# Fitting a nanobody to glutaredoxin

The target is a glutaredoxin from Alphaproteobacteria: MSGIHEFIDNEVKTNDVVLFMKGTPQFPQCGFSGQVVQILDYLGVDYKGVNVLADAEIRQGIKDYSNWPTIPQLYVKGEFVGGCDIVREMFQSGELQTHLQGQGVAVRGAA

The starting binder is a nanobody: QVQLVETGGGLVQPGGSLRLSCTASGFTVRDSIMNWVRQAPGKGLEWLSRIIQIGGYTKYADSVKGRFTISRDNAKNTLYLQMNSLQPDDTAVYFCARMTFDPEDEDKLYYSWGQGTQVTVSS

The two are predicted to dock like this:
Amino acid sequence: MSGIHEFIDNEVKTNDVVLFMKGTPQFPQCGFSGQVVQILDYLGVDYKGVNVLADAEIRQGIKDYSNWPTIPQLYVKGEFVGGCDIVREMFQSGELQTHLQGQGVAVRGAA
Amino acid sequence: QVQLVETGGGLVQPGGSLRLSCTASGFTVRDSIMNWVRQAPGKGLEWLSRIIQIGGYTKYADSVKGRFTISRDNAKNTLYLQMNSLQPDDTAVYFCARMTFDPEDEDKLYYSWGQGTQVTVSS
Repeated sequence: MSGIHEFIDNEVKTNDVVLFMKGTPQFPQCGFSGQVVQILDYLGVDYKGVNVLADAEIRQGIKDYSNWPTIPQLYVKGEFVGGCDIVREMFQSGELQTHLQGQGVAVRGAA
Repeated sequence: QVQLVETGGGLVQPGGSLRLSCTASGFTVRDSIMNWVRQAPGKGLEWLSRIIQIGGYTKYADSVKGRFTISRDNAKNTLYLQMNSLQPDDTAVYFCARMTFDPEDEDKLYYSWGQGTQVTVSS
């Protein structure tokens, strides 16, 4: 195993919510990453953003780690939840909110 | 066309306050993701705050949290930044920025910027 796999594994296991994304939460650099940021901001979720554009090893490593070909990738309590399309579907159905709450992650905007 | 015009900058003493305005045309502030960003002399862009279109929820950079407040007046199509307890390190050009998703390519994202307004905090 490479050091990048260990880095990714540590990040997803030691942080409650991690978003691997293009850009940063402050300056998303692609629309798919930006949409997940909007969803998490709406829900008031605290998360760590990891900018895959800053390091090509991270960008390729996260795809290998999850066996998922695209960015962004959302992890909750060490579990890969999905990319933009899945996260949007879960948000629209309420499943994302329920999943986060079930994992003990604080969520704003439940009304 | 899309236009953003910042006003309200100026010279202020440490501890003072300013309110910046960003008047928008060509789009509706209520339906947009709006940001304040600043650039200090010789430095890169520093994101300060965001207000999202749905619910009007806000987020702040740690450096300004508690001192700055982003808000909007949808009737005037205007974004505001209330800046309190200003210090010399807040000296910068302040920009409002709209984040927009490309309708033809959802992977593409654009930022529209105003020309900026200068804020100088000096004794």

The site on the target includes a loop carrying Pro25, Gln26, Phe27, Pro28 and Cys30, then a helical stretch from Gly31 to Tyr42. The nanobody meets it with its CDR2 and CDR3 loops, helped by CDR1 and the framework. Numbering is sequential along each chain and follows no antibody scheme.

All structures and outcomes here are computed predictions, not measurements, and real binding may differ. Each round makes its swaps on the best design so far, and they are kept only if the result ranks higher.

## CDR2 and the helical stretch

Problem: Round 1 swaps binder glutamine 53 to tyrosine in CDR2 and phenylalanine 101 to tyrosine in CDR3. Gln53 hydrogen-bonds to target Gln38, while Phe101 lies against target Gly31, Gly34 and Gln35. How does the pair fare?

Solution: The design ranks far lower, and its position on the target becomes uncertain. Either tyrosine might crowd the helix, but this round cannot separate them.

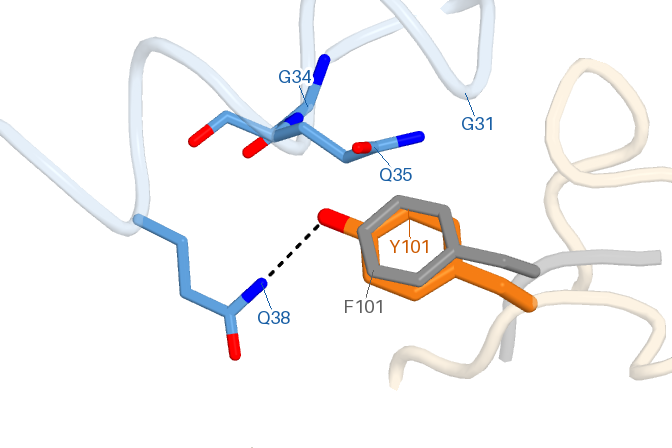
Binder phenylalanine 101 (gray) to tyrosine (orange), with target Gly31, Gly34, Gln35 and Gln38 (blue). Throughout, dashed lines are the polar contacts of just the one model drawn; some don't hold up in repeat predictions, and the text doesn't count them.

Problem: Round 2 swaps binder tyrosine 57 to lysine in CDR2, where the ring touches target Tyr42 and Arg108. What happens?

Solution: The ranking hardly moves, so Tyr57 stays. Lysine touches both partners, despite bringing a positive charge near target Arg108. Its long carbon chain may stand in for the ring.

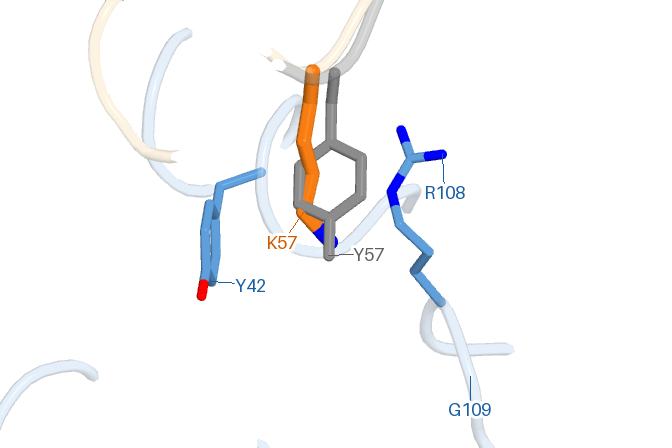
Binder tyrosine 57 to lysine, beside target Tyr42, Arg108 and Gly109.

Problem: Round 3 swaps binder isoleucine 54 to phenylalanine and tyrosine 57 to phenylalanine. Both original residues contact target Tyr42, and Tyr57 also reaches target Arg108. Where does this rank?

Solution: It ranks lower. Binder Phe54 still meets target Tyr42, but binder Phe57 keeps only the arginine contact. The two new rings may compete for room.

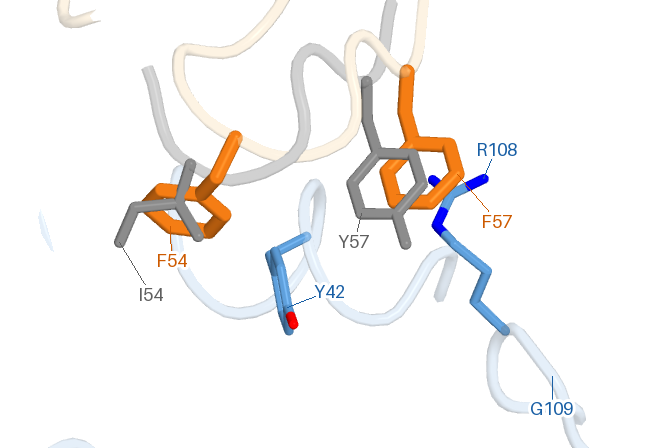
Binder isoleucine 54 to phenylalanine and tyrosine 57 to phenylalanine, near target Tyr42, Arg108 and Gly109.

Problem: Binder Arg50, in CDR2, hydrogen-bonds to the backbone of target Pro25 and Gln26 and forms a salt bridge with target Asp41. What follows when round 4 swaps arginine 50 to isoleucine?

Solution: The variant ranks far lower and cannot be placed reliably. A short, nonpolar side chain can make none of those bonds, so a link between the target's loop and helix is probably lost.

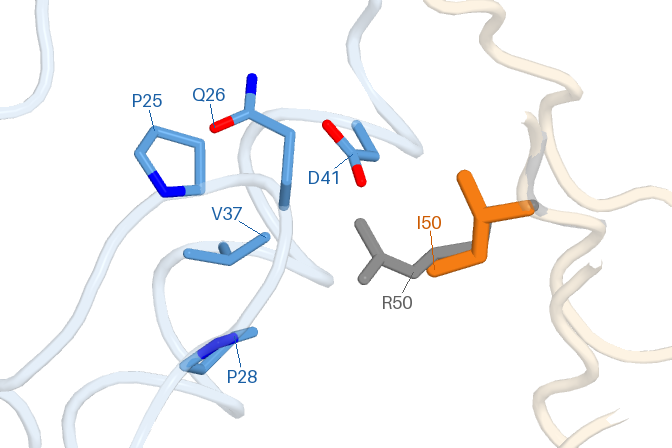
Binder arginine 50 to isoleucine, laid onto the earlier pose, with target Pro25, Gln26 and Asp41.

## CDR3 where the target's loop meets its helix

Problem: Round 5 swaps binder tyrosine 111 to leucine. This CDR3 tyrosine rests on target Phe27 and hydrogen-bonds to the backbone of target Pro28. What is the effect?

Solution: This one ranks far lower, with no dependable arrangement of the complex. Leucine is hydrophobic but has neither ring nor hydroxyl, suggesting that one or both matter.

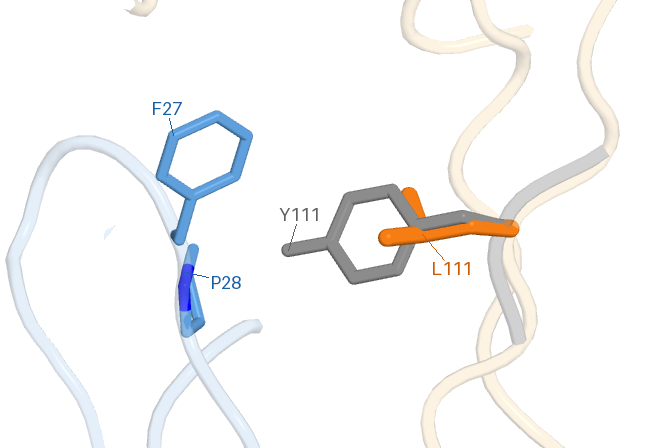
Binder tyrosine 111 to leucine, laid onto the earlier pose, with target Phe27 and Pro28.

Problem: Round 6 swaps binder glutamine 53 to tyrosine and leucine 109 to valine. Gln53 bonds to target Gln38, and Leu109, in CDR3, covers target Pro28, Cys30 and Gly31. How do they do together?

Solution: Together they rank far lower, and the new contacts are too uncertain to read. Valine may be too short or tyrosine too bulky; neither can be singled out.

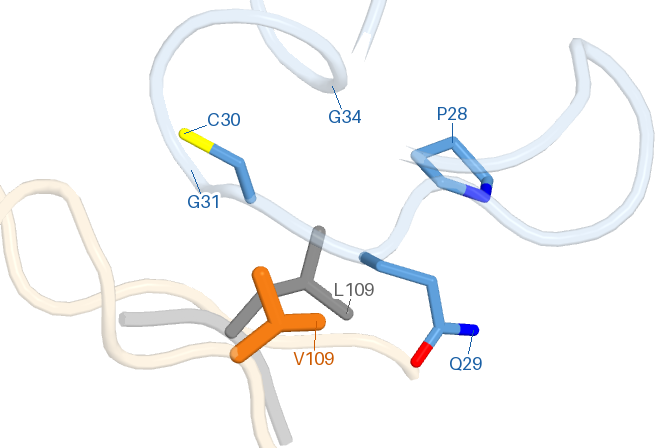
Binder leucine 109 to valine, facing target Pro28, Gln29, Cys30 and Gly31.

Problem: Binder Asp107, in CDR3, touches target Phe32 and shares a backbone-to-backbone hydrogen bond with target Gly31. Round 7 swaps aspartate 107 to asparagine. What do you expect?

Solution: The two designs rank about level, and aspartate stays. Both contacts persist, probably because asparagine is similar in shape and the bond needs only backbone. Elsewhere, binder Trp113 picks up target Phe27.

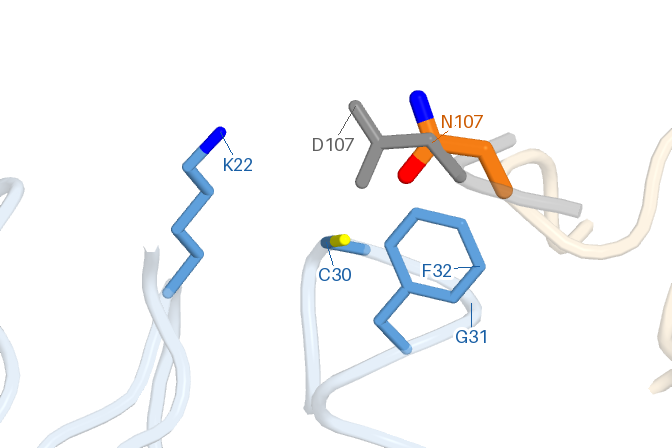
Binder aspartate 107 to asparagine, with target Lys22, Cys30, Gly31 and Phe32.

Problem: Round 8 swaps binder phenylalanine 101 to tyrosine alone, where the ring sits on target Gly31, Gly34 and Gln35. How does it compare?

Solution: It ranks lower, and the pose is unreliable. Glycines let a ring approach the helix closely, perhaps leaving no room for a hydroxyl. The larger fall in round 1 suggests that binder Tyr53 adds its own cost.

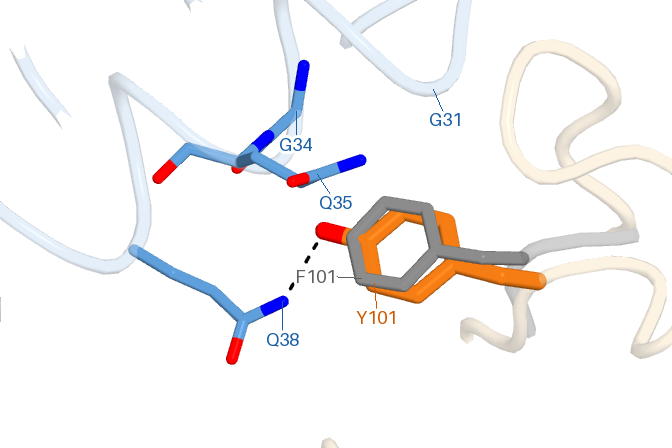
Binder phenylalanine 101 to tyrosine, against target Gly31, Gly34, Gln35 and Gln38.

## Around target Asp41, Gly31 and Tyr42

Problem: Round 9 swaps binder lysine 59 to aspartate in CDR2. The lysine forms a salt bridge with target Asp41. What results?

Solution: The result ranks lower, without a trustworthy placement. Reversing the charge likely turns attraction into repulsion.

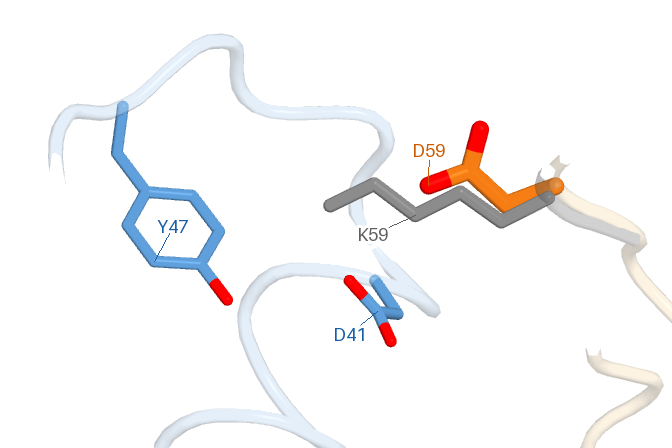
Binder lysine 59 to aspartate, near target Asp41 and Tyr47.

Problem: Round 10 swaps binder aspartate 107 to serine. The aspartate contacts target Phe32 and bonds through its backbone to target Gly31. Where does serine land?

Solution: Serine ranks higher and joins the best design so far. The contacts are unchanged and do not explain the gain. Since asparagine also removes the charge without helping, smaller size may matter.

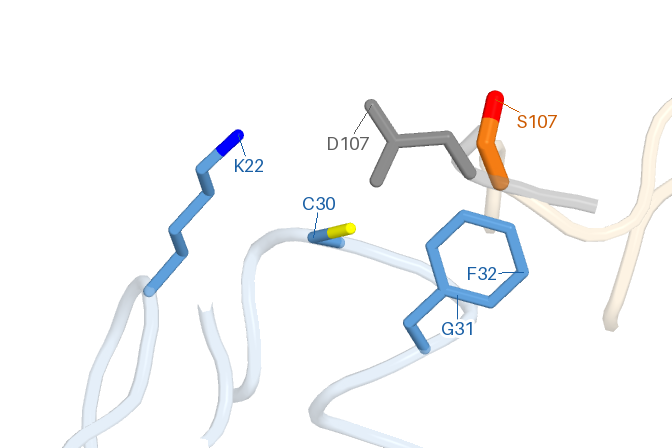
Binder aspartate 107 to serine, with target Lys22, Cys30, Gly31 and Phe32.

Problem: Round 11 swaps binder isoleucine 54 to valine and leucine 109 to isoleucine. Ile54 touches target Tyr42, and Leu109 now spans target Pro28 through Gly31. What is the outcome?

Solution: The pair ranks lower. Binder Val54 keeps its partner, while Ile109 loses target Gly31. Branching nearer the backbone may fit that loop less well, though the smaller valine could also contribute.

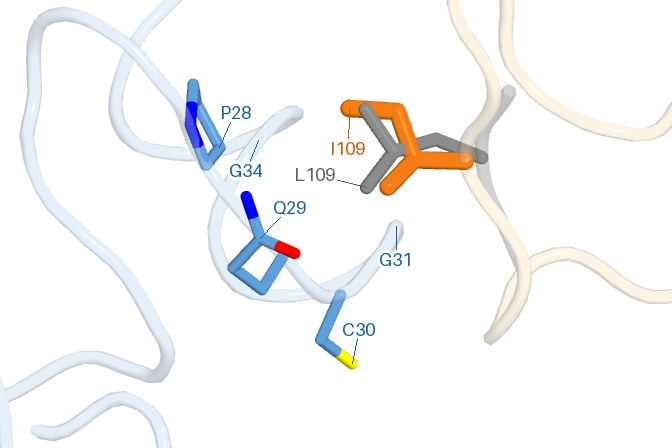
Binder leucine 109 to isoleucine, facing target Pro28, Gln29, Cys30 and Gly31.

Problem: Round 12 swaps only binder tyrosine 57 to phenylalanine, at its contact with target Tyr42 and Arg108. How does the ranking respond?

Solution: It is essentially unchanged, so tyrosine remains. Phenylalanine holds both contacts, and binder Phe101 gains target Gln38. The hydroxyl seems dispensable, which points toward binder Phe54, or the combination, as the trouble in round 3.

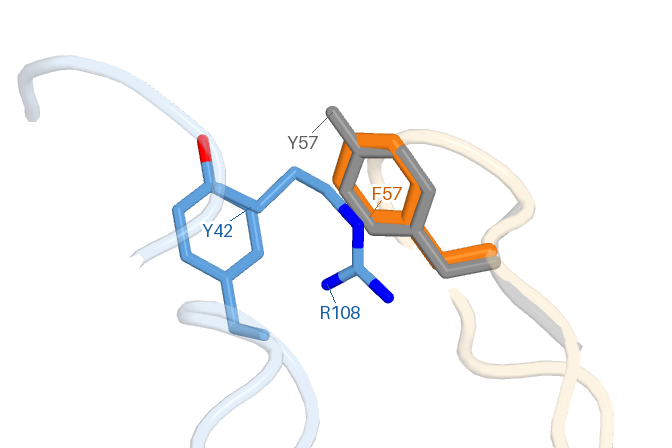
Binder tyrosine 57 to phenylalanine, beside target Tyr42 and Arg108.

Problem: Binder Ile52, in CDR2, now lies against target Asp41 and Tyr42. What comes of swapping isoleucine 52 to leucine in round 13?

Solution: Leucine ranks higher and is carried forward with Ser107. It touches the same residues, so the reason is unclear; a branch farther from the backbone may fit the target's ring more snugly.

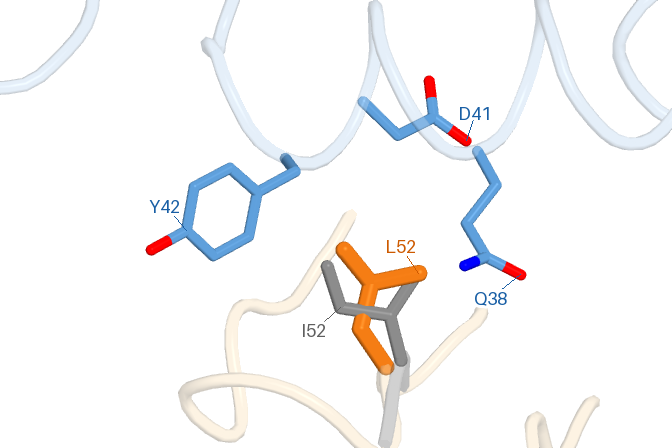
Binder isoleucine 52 to leucine, with target Gln38, Asp41 and Tyr42.

## CDR3 beside target Cys30 to Phe32

Problem: Round 14 swaps binder glutamate 106 to tyrosine. The glutamate leans on target Phe32 and forms a salt bridge with target Arg88. How does tyrosine fare?

Solution: It ranks lower, keeping target Phe32 but losing the salt bridge. Contacts alone do not settle the cause, and the large ring may simply fit poorly.

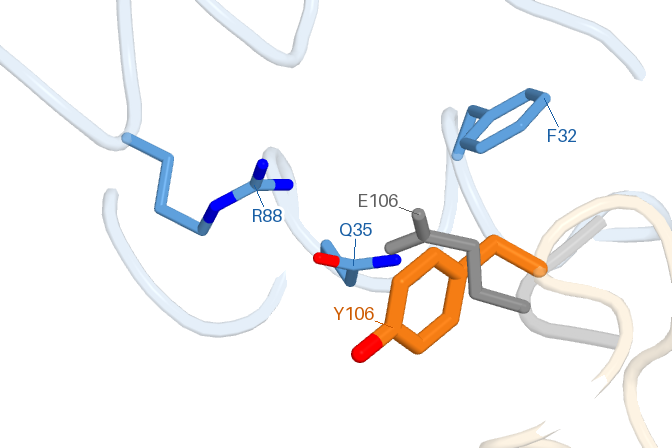
Binder glutamate 106 to tyrosine, near target Phe32, Gln35 and Arg88.

Problem: Round 15 swaps binder leucine 109 to asparagine. The leucine currently touches target Cys30 and Gly31. What happens to the ranking?

Solution: Asparagine ranks lower, although it keeps both contacts and adds a hydrogen bond to the backbone of target Pro28. That bond may not repay the cost of taking a polar amide out of water.

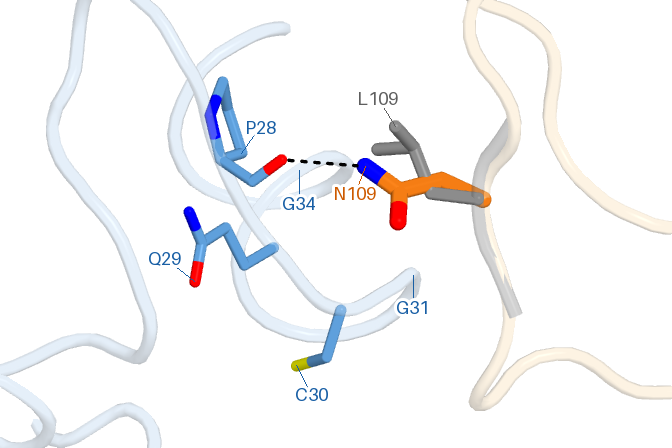
Binder leucine 109 to asparagine, facing target Pro28, Gln29, Cys30 and Gly31.

Problem: Round 16 swaps binder glutamine 53 to aspartate and glutamate 106 to alanine. Gln53 now only grazes target Gln38, while Glu106 touches target Phe32 and pairs with target Arg88. Where does this combination rank?

Solution: It ranks higher, and both swaps are kept. Binder Asp53 has no consistent partner, while Ala106 still touches target Phe32 and gains a backbone-to-backbone hydrogen bond with it. Binder Met99 and Phe101 both reach target Gln38. Smaller side chains may let the loops settle closer, though neither swap can take sole credit. Here the salt bridge is dispensable, making bulk the likelier problem in round 14.

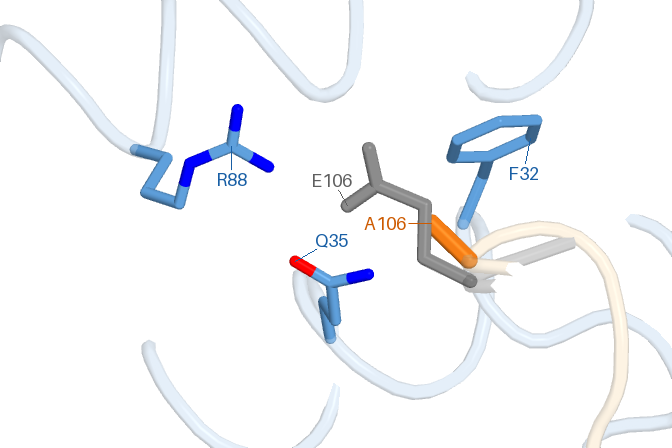
Binder glutamate 106 to alanine, near target Phe32, Gln35 and Arg88.

## The whole interface

The best design overall carries Leu52, Asp53, Ala106 and Ser107. It ranks far higher than the start, and its interface is predicted with confidence.

Its sequence is: QVQLVETGGGLVQPGGSLRLSCTASGFTVRDSIMNWVRQAPGKGLEWLSRILDIGGYTKYADSVKGRFTISRDNAKNTLYLQMNSLQPDDTAVYFCARMTFDPEDASKLYYSWGQGTQVTVSS

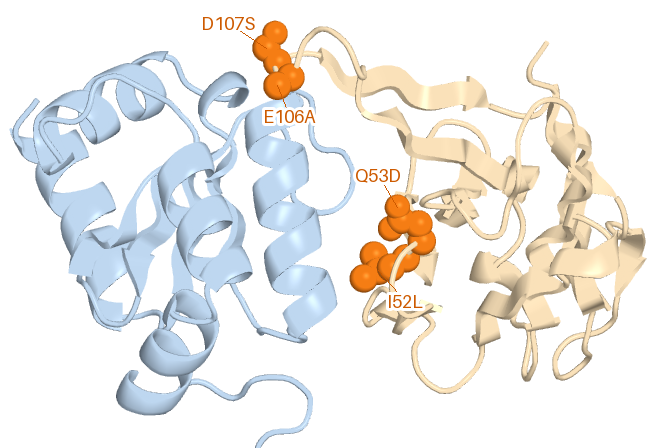
The final complex, with the target pale blue, the binder pale orange and side chains that differ from the start as orange spheres.

The predictions favor positive charge facing target Asp41, supplied by binder Lys59 and by Arg50, which also bonds to the target's loop backbone. They favor binder Tyr111 against target Phe27 and Pro28, Phe101 over the target's helical glycines, and Leu109 beside target Cys30 and Gly31.

Near target Tyr42, the preferred binder residues are leucine at 52 and isoleucine at 54, while 57 also tolerates lysine or phenylalanine. Small residues appear to suit binder positions 106 and 107, where the backbone makes the hydrogen bonds, although alanine at 106 is seen only alongside Asp53.

For predicted binding, the binder changes to avoid are a nonpolar residue at 50, an acid at 59, leucine at 111, a polar amide at 109 and tyrosine at 101 or 106. Aromatic rings at 53 and 54 also look unfavorable, on the less direct evidence of paired swaps.